Designing a minibinder against RecX

The target was the bacterial regulatory protein RecX.

Target sequence: MATDLYSRLMNYAFNALSRRALTEFEMRDKLLKRYAKIQGSSGSTSELSVDQDIIADVCSRLRELNLINDEKYLENFISTKTNLQAIGKFGVFNKLRGKGISKEIFDRVWESSDISESAILDRACEDFERKKGAINGSQKQKERLMRYLAARGLPPALIYKKIREGLQEE

Starting binder sequence: MSEKLKELIEELRELLKSKDPENKEKVKEKLKEIKKELGDYILFFAKVKNPEGEKVIAVAVFDKETGRQIILGQMTLEQFKDYQ

Backbone model:
Amino acid sequence: MATDLYSRLMNYAFNALSRRALTEFEMRDKLLKRYAKIQGSSGSTSELSVDQDIIADVCSRLRELNLINDEKYLENFISTKTNLQAIGKFGVFNKLRGKGISKEIFDRVWESSDISESAILDRACEDFERKKGAINGSQKQKERLMRYLAARGLPPALIYKKIREGLQEE
Amino acid sequence: MSEKLKELIEELRELLKSKDPENKEKVKEKLKEIKKELGDYILFFAKVKNPEGEKVIAVAVFDKETGRQIILGQMTLEQFKDYQ
Repeated sequence: MATDLYSRLMNYAFNALSRRALTEFEMRDKLLKRYAKIQGSSGSTSELSVDQDIIADVCSRLRELNLINDEKYLENFISTKTNLQAIGKFGVFNKLRGKGISKEIFDRVWESSDISESAILDRACEDFERKKGAINGSQKQKERLMRYLAARGLPPALIYKKIREGLQEE
Repeated sequence: MSEKLKELIEELRELLKSKDPENKEKVKEKLKEIKKELGDYILFFAKVKNPEGEKVIAVAVFDKETGRQIILGQMTLEQFKDYQ
């Protein structure tokens, strides 16, 4: 029994979503690649260029049913990266590279999430001490902590403040 | 598609859009009504992750003649267990 192109693309979308949530850009990219594979290589671009509407139709239906939604994807992504991995704003945005999220949309969702990067930094310091041992004020430990915090995308001003304030307590 | 099935599909779509917990039994009843009216259509369910990262069940009706799917919405895993 032949299955039409729309249903093949929709089934492919469901299979992709069974593995993880996707942004609209990621879904469109996967659908376009699958479309090209289904239609094969005919040597003519005119045969491939006509059916962007079918990919848009699949994405539109997925959006209507809340199976893709970039703002909700972002809310969850930001929550996971900040709460579970102690990653700062710039680090989270860098991890969205290739997912089709504009800086404008990211900044809007970030601001509405009411996140304190100072709190994230404190949790990252606790994680560092748990993994690497207590910070004892040595210059070597200071440099290790600074690199650890920078790797998590935390703001340099907050990092320097923490190092200066924390080390005076020794 | 019969007019009865079209009406049932739209009613279920509205129930699935609502997050009202009182709709759980209504969803179950509506799915049973749809199943009786399917004819050559197929009711199917797919486990997926929604944008919030939660595992849910996508619900659709498949048209065997055209091969097209009519997506109705999503259900929780618990709702799906109760339906079965």

Every statement about binding here rests on an assessment of computed structures, and neither the structures nor the outcomes were measured.

The first variant changed Q to M at position 69, in the binder's third strand, and was predicted to leave binding about the same. Neither the starting design nor the variant could be placed on RecX with confidence, so there were no reliable contacts to compare. The starting sequence remained the working design.

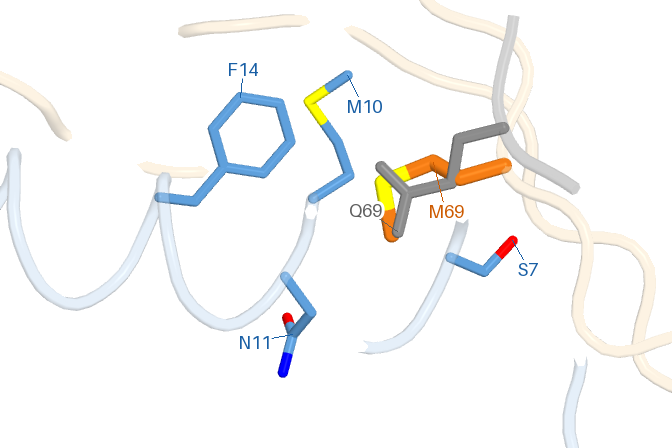
Q to M at position 69 is shown with target S7, M10, N11 and F14, with the old side chain in gray, the new one in orange and the target's residues in blue. Throughout, dashed lines are the polar contacts of just the one model drawn; the description keeps to bonds found in a majority of the models.

Changing K to F at position 49, in the first strand, was predicted to strengthen binding greatly. Where the lysine design had no dependable placement, F49 lay against target S18, R19, R20 and A21, and its backbone formed a hydrogen bond with the backbone of target L17. This stretch of RecX, where a helix runs into a loop, carries two arginines. Removing a positive charge probably eased repulsion there, while the aromatic ring offered a broad surface for packing. F49 entered the working design.

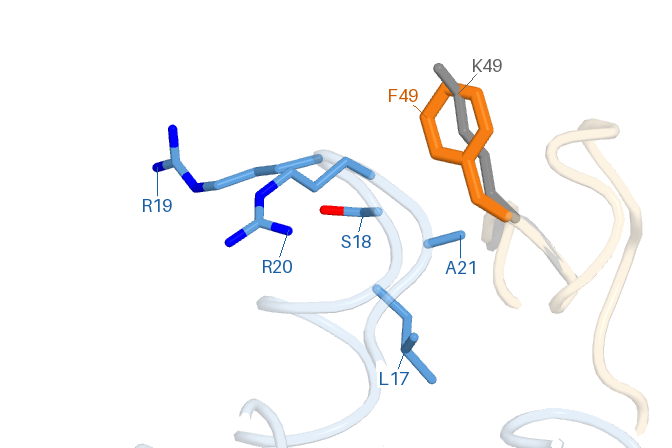
K to F at position 49 is shown with target L17, S18, R19, R20 and A21.

A mutation from E to Q at position 52, in a binder loop, made little difference to predicted binding. Both residues rested against target K72 and made a backbone hydrogen bond to target N76. Glutamine keeps the shape of glutamate without its charge, which suggested that the charge mattered little even beside a lysine. The working design kept E52.

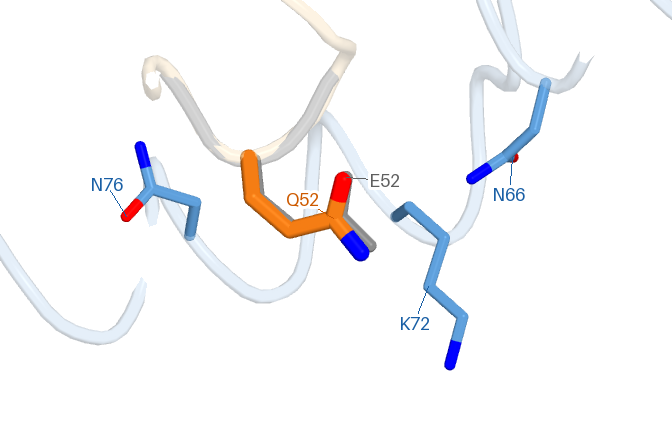
E to Q at position 52 is shown with target N66, K72 and N76.

The next variant combined I to V at position 42, in the first strand, with Q to M at position 69, and was predicted to strengthen binding. Position 42 had no consistent contact with RecX before or after. Binder Q69 had formed a hydrogen bond with target N11, whereas M69 packed against target F14 and made a backbone hydrogen bond to target S7. A flexible, nonpolar methionine suits an aromatic neighbour, making it a plausible source of the gain. However, it had been tried alone only before the binder had a reliable placement, so the credit could not be divided. Both mutations were carried forward.

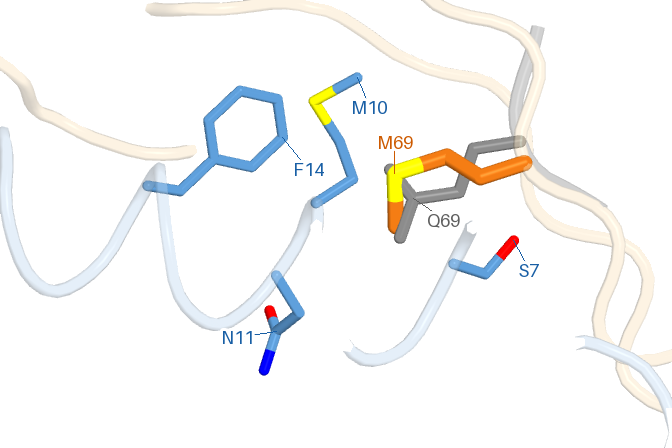
Q to M at position 69 is shown with target S7, M10, N11 and F14.

With P to W at position 51, in the loop after the first strand, binding was predicted to weaken sharply. Binder P51 had nestled against target N66, L67, I68, N69 and K72, but with tryptophan the binder no longer had a convincing position on RecX. Proline is compact and restricts the backbone, so the replacement may have both crowded the target loop and loosened the binder's turn. P51 stayed.

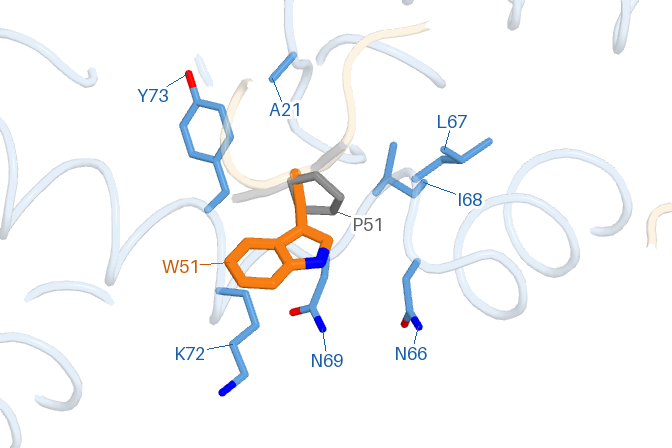
P to W at position 51 is shown with target residues including N66, L67, I68, N69 and K72.

Two mutations in the second strand, A to R at position 58 and F to L at position 62, were together predicted to weaken binding greatly. Binder A58 had touched target F14, while binder F62 had no regular partner on RecX. The variant could not be placed reliably. A long, charged arginine seemed a poor substitute for a methyl group against an aromatic ring, although losing F62 could also have disturbed the binder's own packing. Neither mutation was kept.

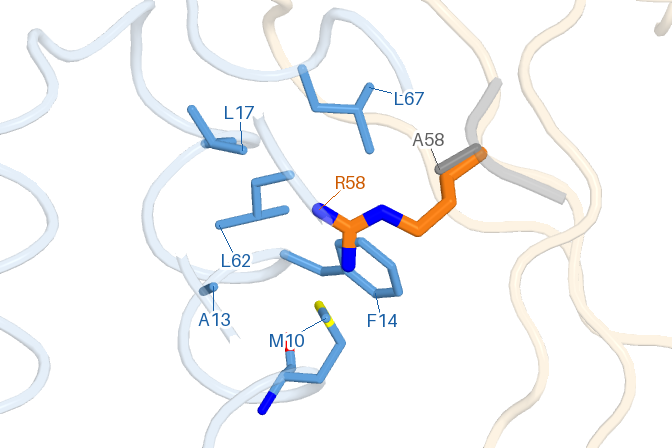
A to R at position 58 is shown with the variant laid onto the earlier design's pose, near target residues including M10, F14, L17 and L67.

Predicted binding strengthened with I to P at position 71, in the third strand. Binder I71 had packed against target M10, F14, R61 and L65, with a backbone hydrogen bond to R61. Proline kept the packing with M10, R61 and L65 but gave up the rest. Elsewhere, binder M69 gained contact with target N11, binder A46 lost contact with target F14, and binder G67 lost its backbone hydrogen bond to target S7. These changes, mostly losses, did not explain the gain, though proline may have held the backbone in a useful shape. P71 joined the working design.

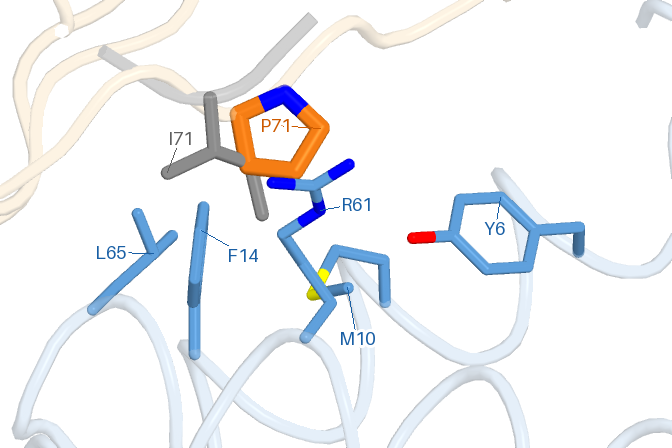
I to P at position 71 is shown with target Y6, M10, F14, R61 and L65.

One residue along, L to M at position 72 left predicted binding essentially unchanged. Both side chains only grazed target L65, so exchanging one nonpolar residue for another probably altered little at the interface. A hydrogen bond appeared between binder E52 and target N66 without any evident benefit. The working design retained L72.

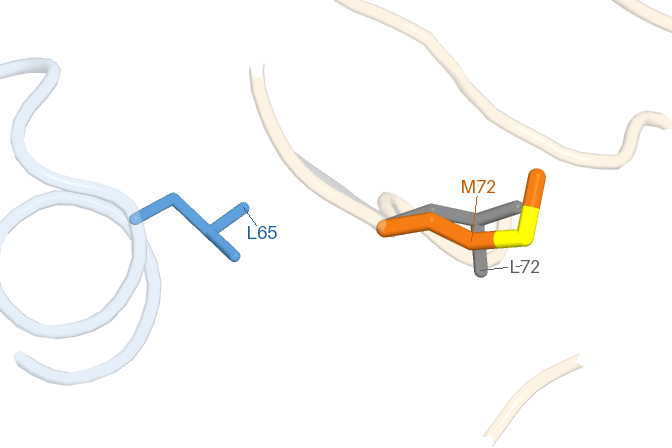
L to M at position 72 is shown with target L65.

A variant pairing K to Y at position 17, in the first helix, with V to I at position 48, in the first strand, was predicted to weaken binding. Binder residue 17 only brushed target E64 in either form, and I48 met target F14, L17 and S18 just as V48 had. Binder G67 even regained its backbone hydrogen bond to target S7. The contacts therefore offered no clear cause. Isoleucine's extra carbon might have strained a snug fit, but its effect could not be separated from the tyrosine's, and both were dropped.

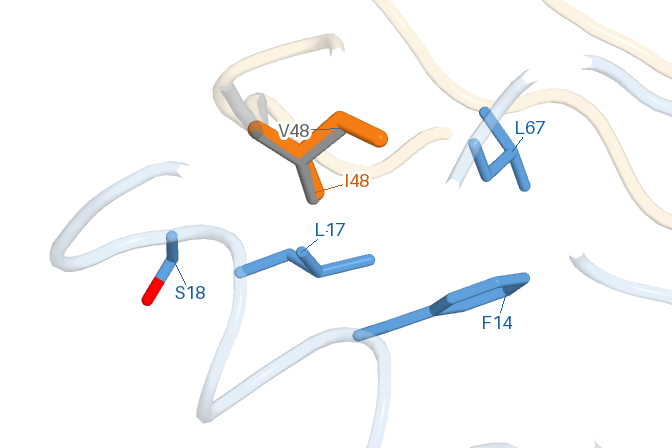
V to I at position 48 is shown with target F14, L17, S18 and L67.

The single mutation V to W at position 48 was predicted to weaken binding severely. Valine had fitted against target F14, L17 and S18, whereas the tryptophan variant had no trustworthy docked arrangement. Position 48 adjoins binder F49, whose backbone bonded to the target's, so the chains ran close together here. There was probably too little room for a double ring, and V48 remained.

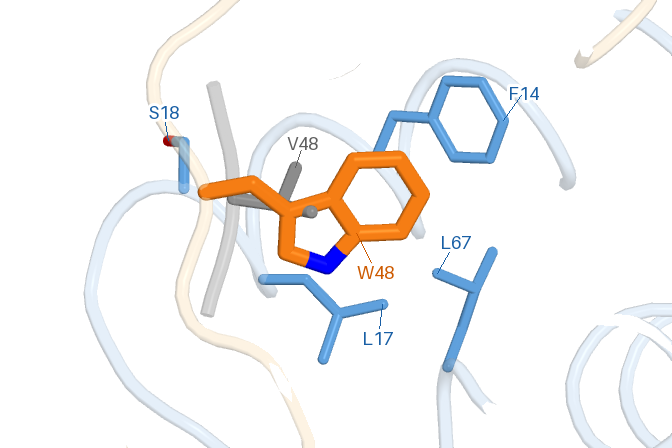
V to W at position 48 is shown with target F14, L17, S18 and L67.

Changing M to F at position 69 together with P to Y at position 71 also brought a large predicted weakening. Binder M69 had lain across target S7, M10, N11 and F14, with a backbone hydrogen bond to S7, but F69 made no lasting contact. Of the target residues that P71 had met, Y71 kept L65 and lost M10 and R61. The two rigid rings apparently could not follow this surface as methionine and proline had, though either mutation might have done most of the damage. The pair was discarded.

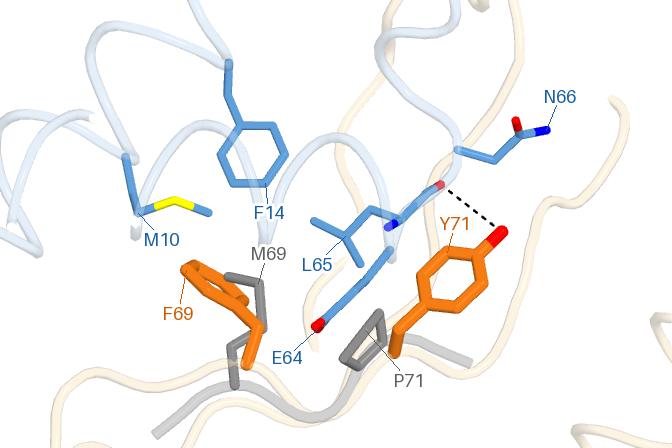
P to Y at position 71 and M to F at position 69 are shown with the old binder laid onto the new pose, near target M10, F14, E64, L65 and N66.

Binding was predicted to hold roughly steady after Q to I at position 74, in the third strand. Glutamine had hydrogen bonded to the backbone of target L65 and N66. Isoleucine, whose side chain cannot form such bonds, instead leaned on target L65 and L67, while binder P71 lost its contact with L65. The new nonpolar packing may have roughly offset what was lost. Q74 stayed in the working design.

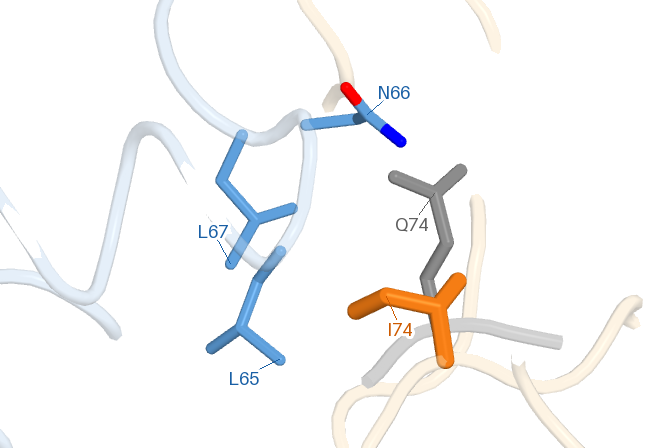
Q to I at position 74 is shown with target L65, N66 and L67.

The mutation P to R at position 71 was predicted to weaken binding greatly. In place of proline's packing with target M10, R61 and L65, arginine touched L65 and formed a hydrogen bond to the backbone of target E64. The binder shifted, separating its A58 from target F14 and breaking the backbone hydrogen bond from its M69 to target S7. Binder R13 also moved away from the like charge of target R61, but that relief was evidently not enough. A long, positive side chain probably fitted poorly beside target M10 and R61, and P71 was retained.

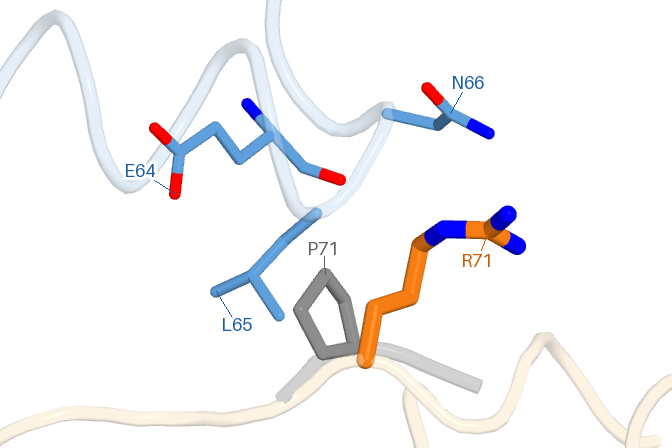
P to R at position 71 is shown with the old binder laid onto the new pose, near target E64, L65 and N66.

Back in the loop, E to S at position 52 had no appreciable effect on predicted binding. In the working design, E52 now formed a salt bridge with target K72 as well as packing against it. The short serine only skimmed target K72 and N76. As with glutamine earlier, the negative charge seemed dispensable, perhaps because water competes well for charged groups at a protein surface. The mutation was not adopted.

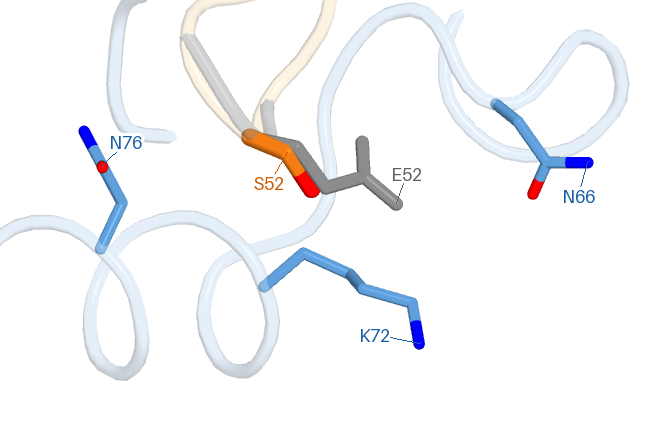
E to S at position 52 is shown with target N66, K72 and N76.

For V to Y at position 48, the prediction was much weaker binding. Valine's packing against target F14, L17 and S18 gave way to a complex with no reliable arrangement. Together with the tryptophan result, this suggested a limit on size: an aromatic neighbour on the target did not mean there was space for another ring. The working design kept V48.

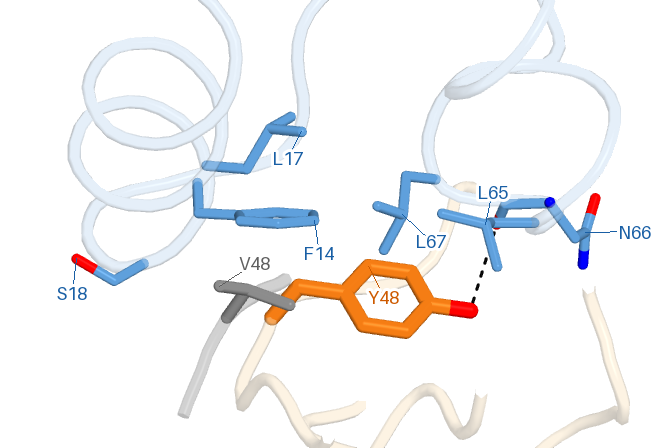
V to Y at position 48 is shown with target F14, L17, S18, L65, N66 and L67.

A change from G to D at position 53, in the second strand, was predicted to weaken binding sharply. Glycine had made only glancing contact with target N76, yet the aspartate variant could not be positioned with confidence. So light a contact did not account for the loss. Glycine may have allowed a backbone shape or a close approach that a charged side chain prevented. G53 was left in place.

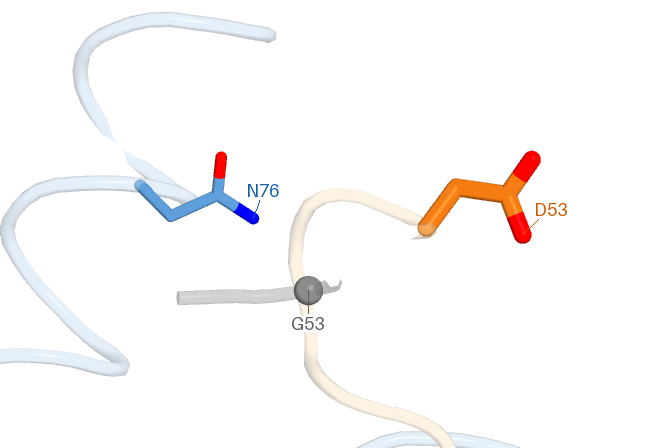
G to D at position 53 is shown with the variant laid onto the earlier design's pose, near target N76.

Predicted binding weakened greatly with P to L at position 51. Proline had sat against target N66, L67, I68 and N69, and with leucine the binder's placement became uncertain. Leucine is nonpolar and much smaller than tryptophan, yet it fared similarly. This pointed to a need for proline's compact ring or backbone constraint, beyond nonpolar character alone. P51 was preserved.

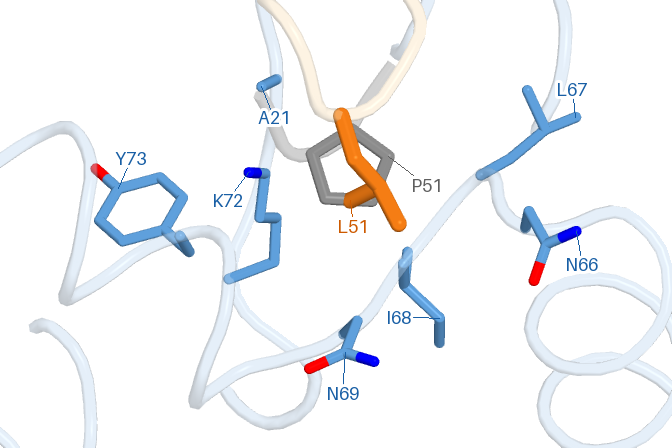
P to L at position 51 is shown with target residues including N66, L67, I68 and N69.

A variant with E to V at position 52 was predicted to weaken binding. Valine lost the packing and salt bridge with target K72, and instead rested against target N76 and made a backbone hydrogen bond to it. Losing the charge was unlikely to be the whole cause, since glutamine and serine had been tolerated. More plausibly, a branched, nonpolar residue suited this loop and its polar surroundings less well. E52 stayed.

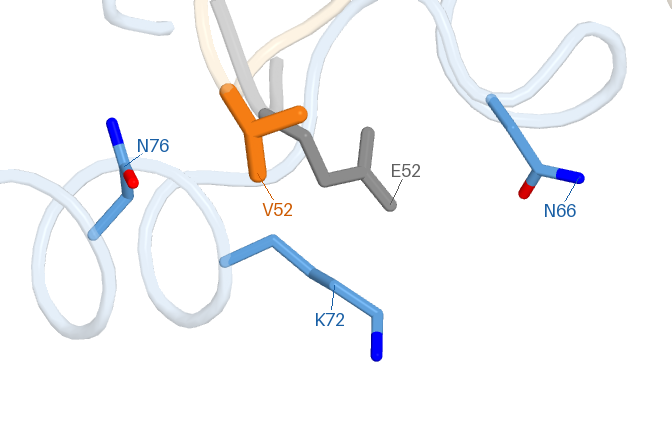
E to V at position 52 is shown with target N66, K72 and N76.

The best design overall carried four mutations: I to V at position 42, K to F at position 49, Q to M at position 69 and I to P at position 71. It had a confidently modelled interface and was predicted to bind far more strongly than the starting design.

Final binder sequence: MSEKLKELIEELRELLKSKDPENKEKVKEKLKEIKKELGDYVLFFAKVFNPEGEKVIAVAVFDKETGRMIPLGQMTLEQFKDYQ

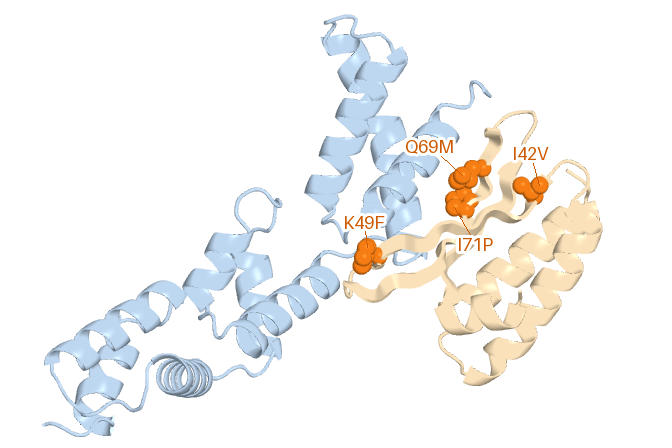
The whole final complex is shown with the target in pale blue, the binder in pale orange and the side chains that differ from the start as orange spheres.

Against RecX, the predictions favored closely fitted nonpolar side chains around target F14, supplied by binder F44, V48, A58 and M69. They favored phenylalanine over lysine at binder position 49, beside target R19 and R20, where the two backbones also shared a hydrogen bond through target L17. Proline was preferred at position 51, against the target loop from N66 to N69, and at position 71, against target M10, R61 and L65. Glycine was preferred at position 53. There was more freedom at position 52, which accepted each polar residue tried, and at position 74, which accepted either hydrogen bonding or nonpolar packing.

The predictions argued against large rings at binder position 48, tryptophan or leucine at 51, valine at 52, aspartate at 53 and arginine at 71. Arginine at 58 and aromatic residues at 69 and 71 also looked unfavorable, though they were seen only in paired mutations. Apart from the ring at position 49, the modelled interface generally favored compact or flexible side chains over added bulk.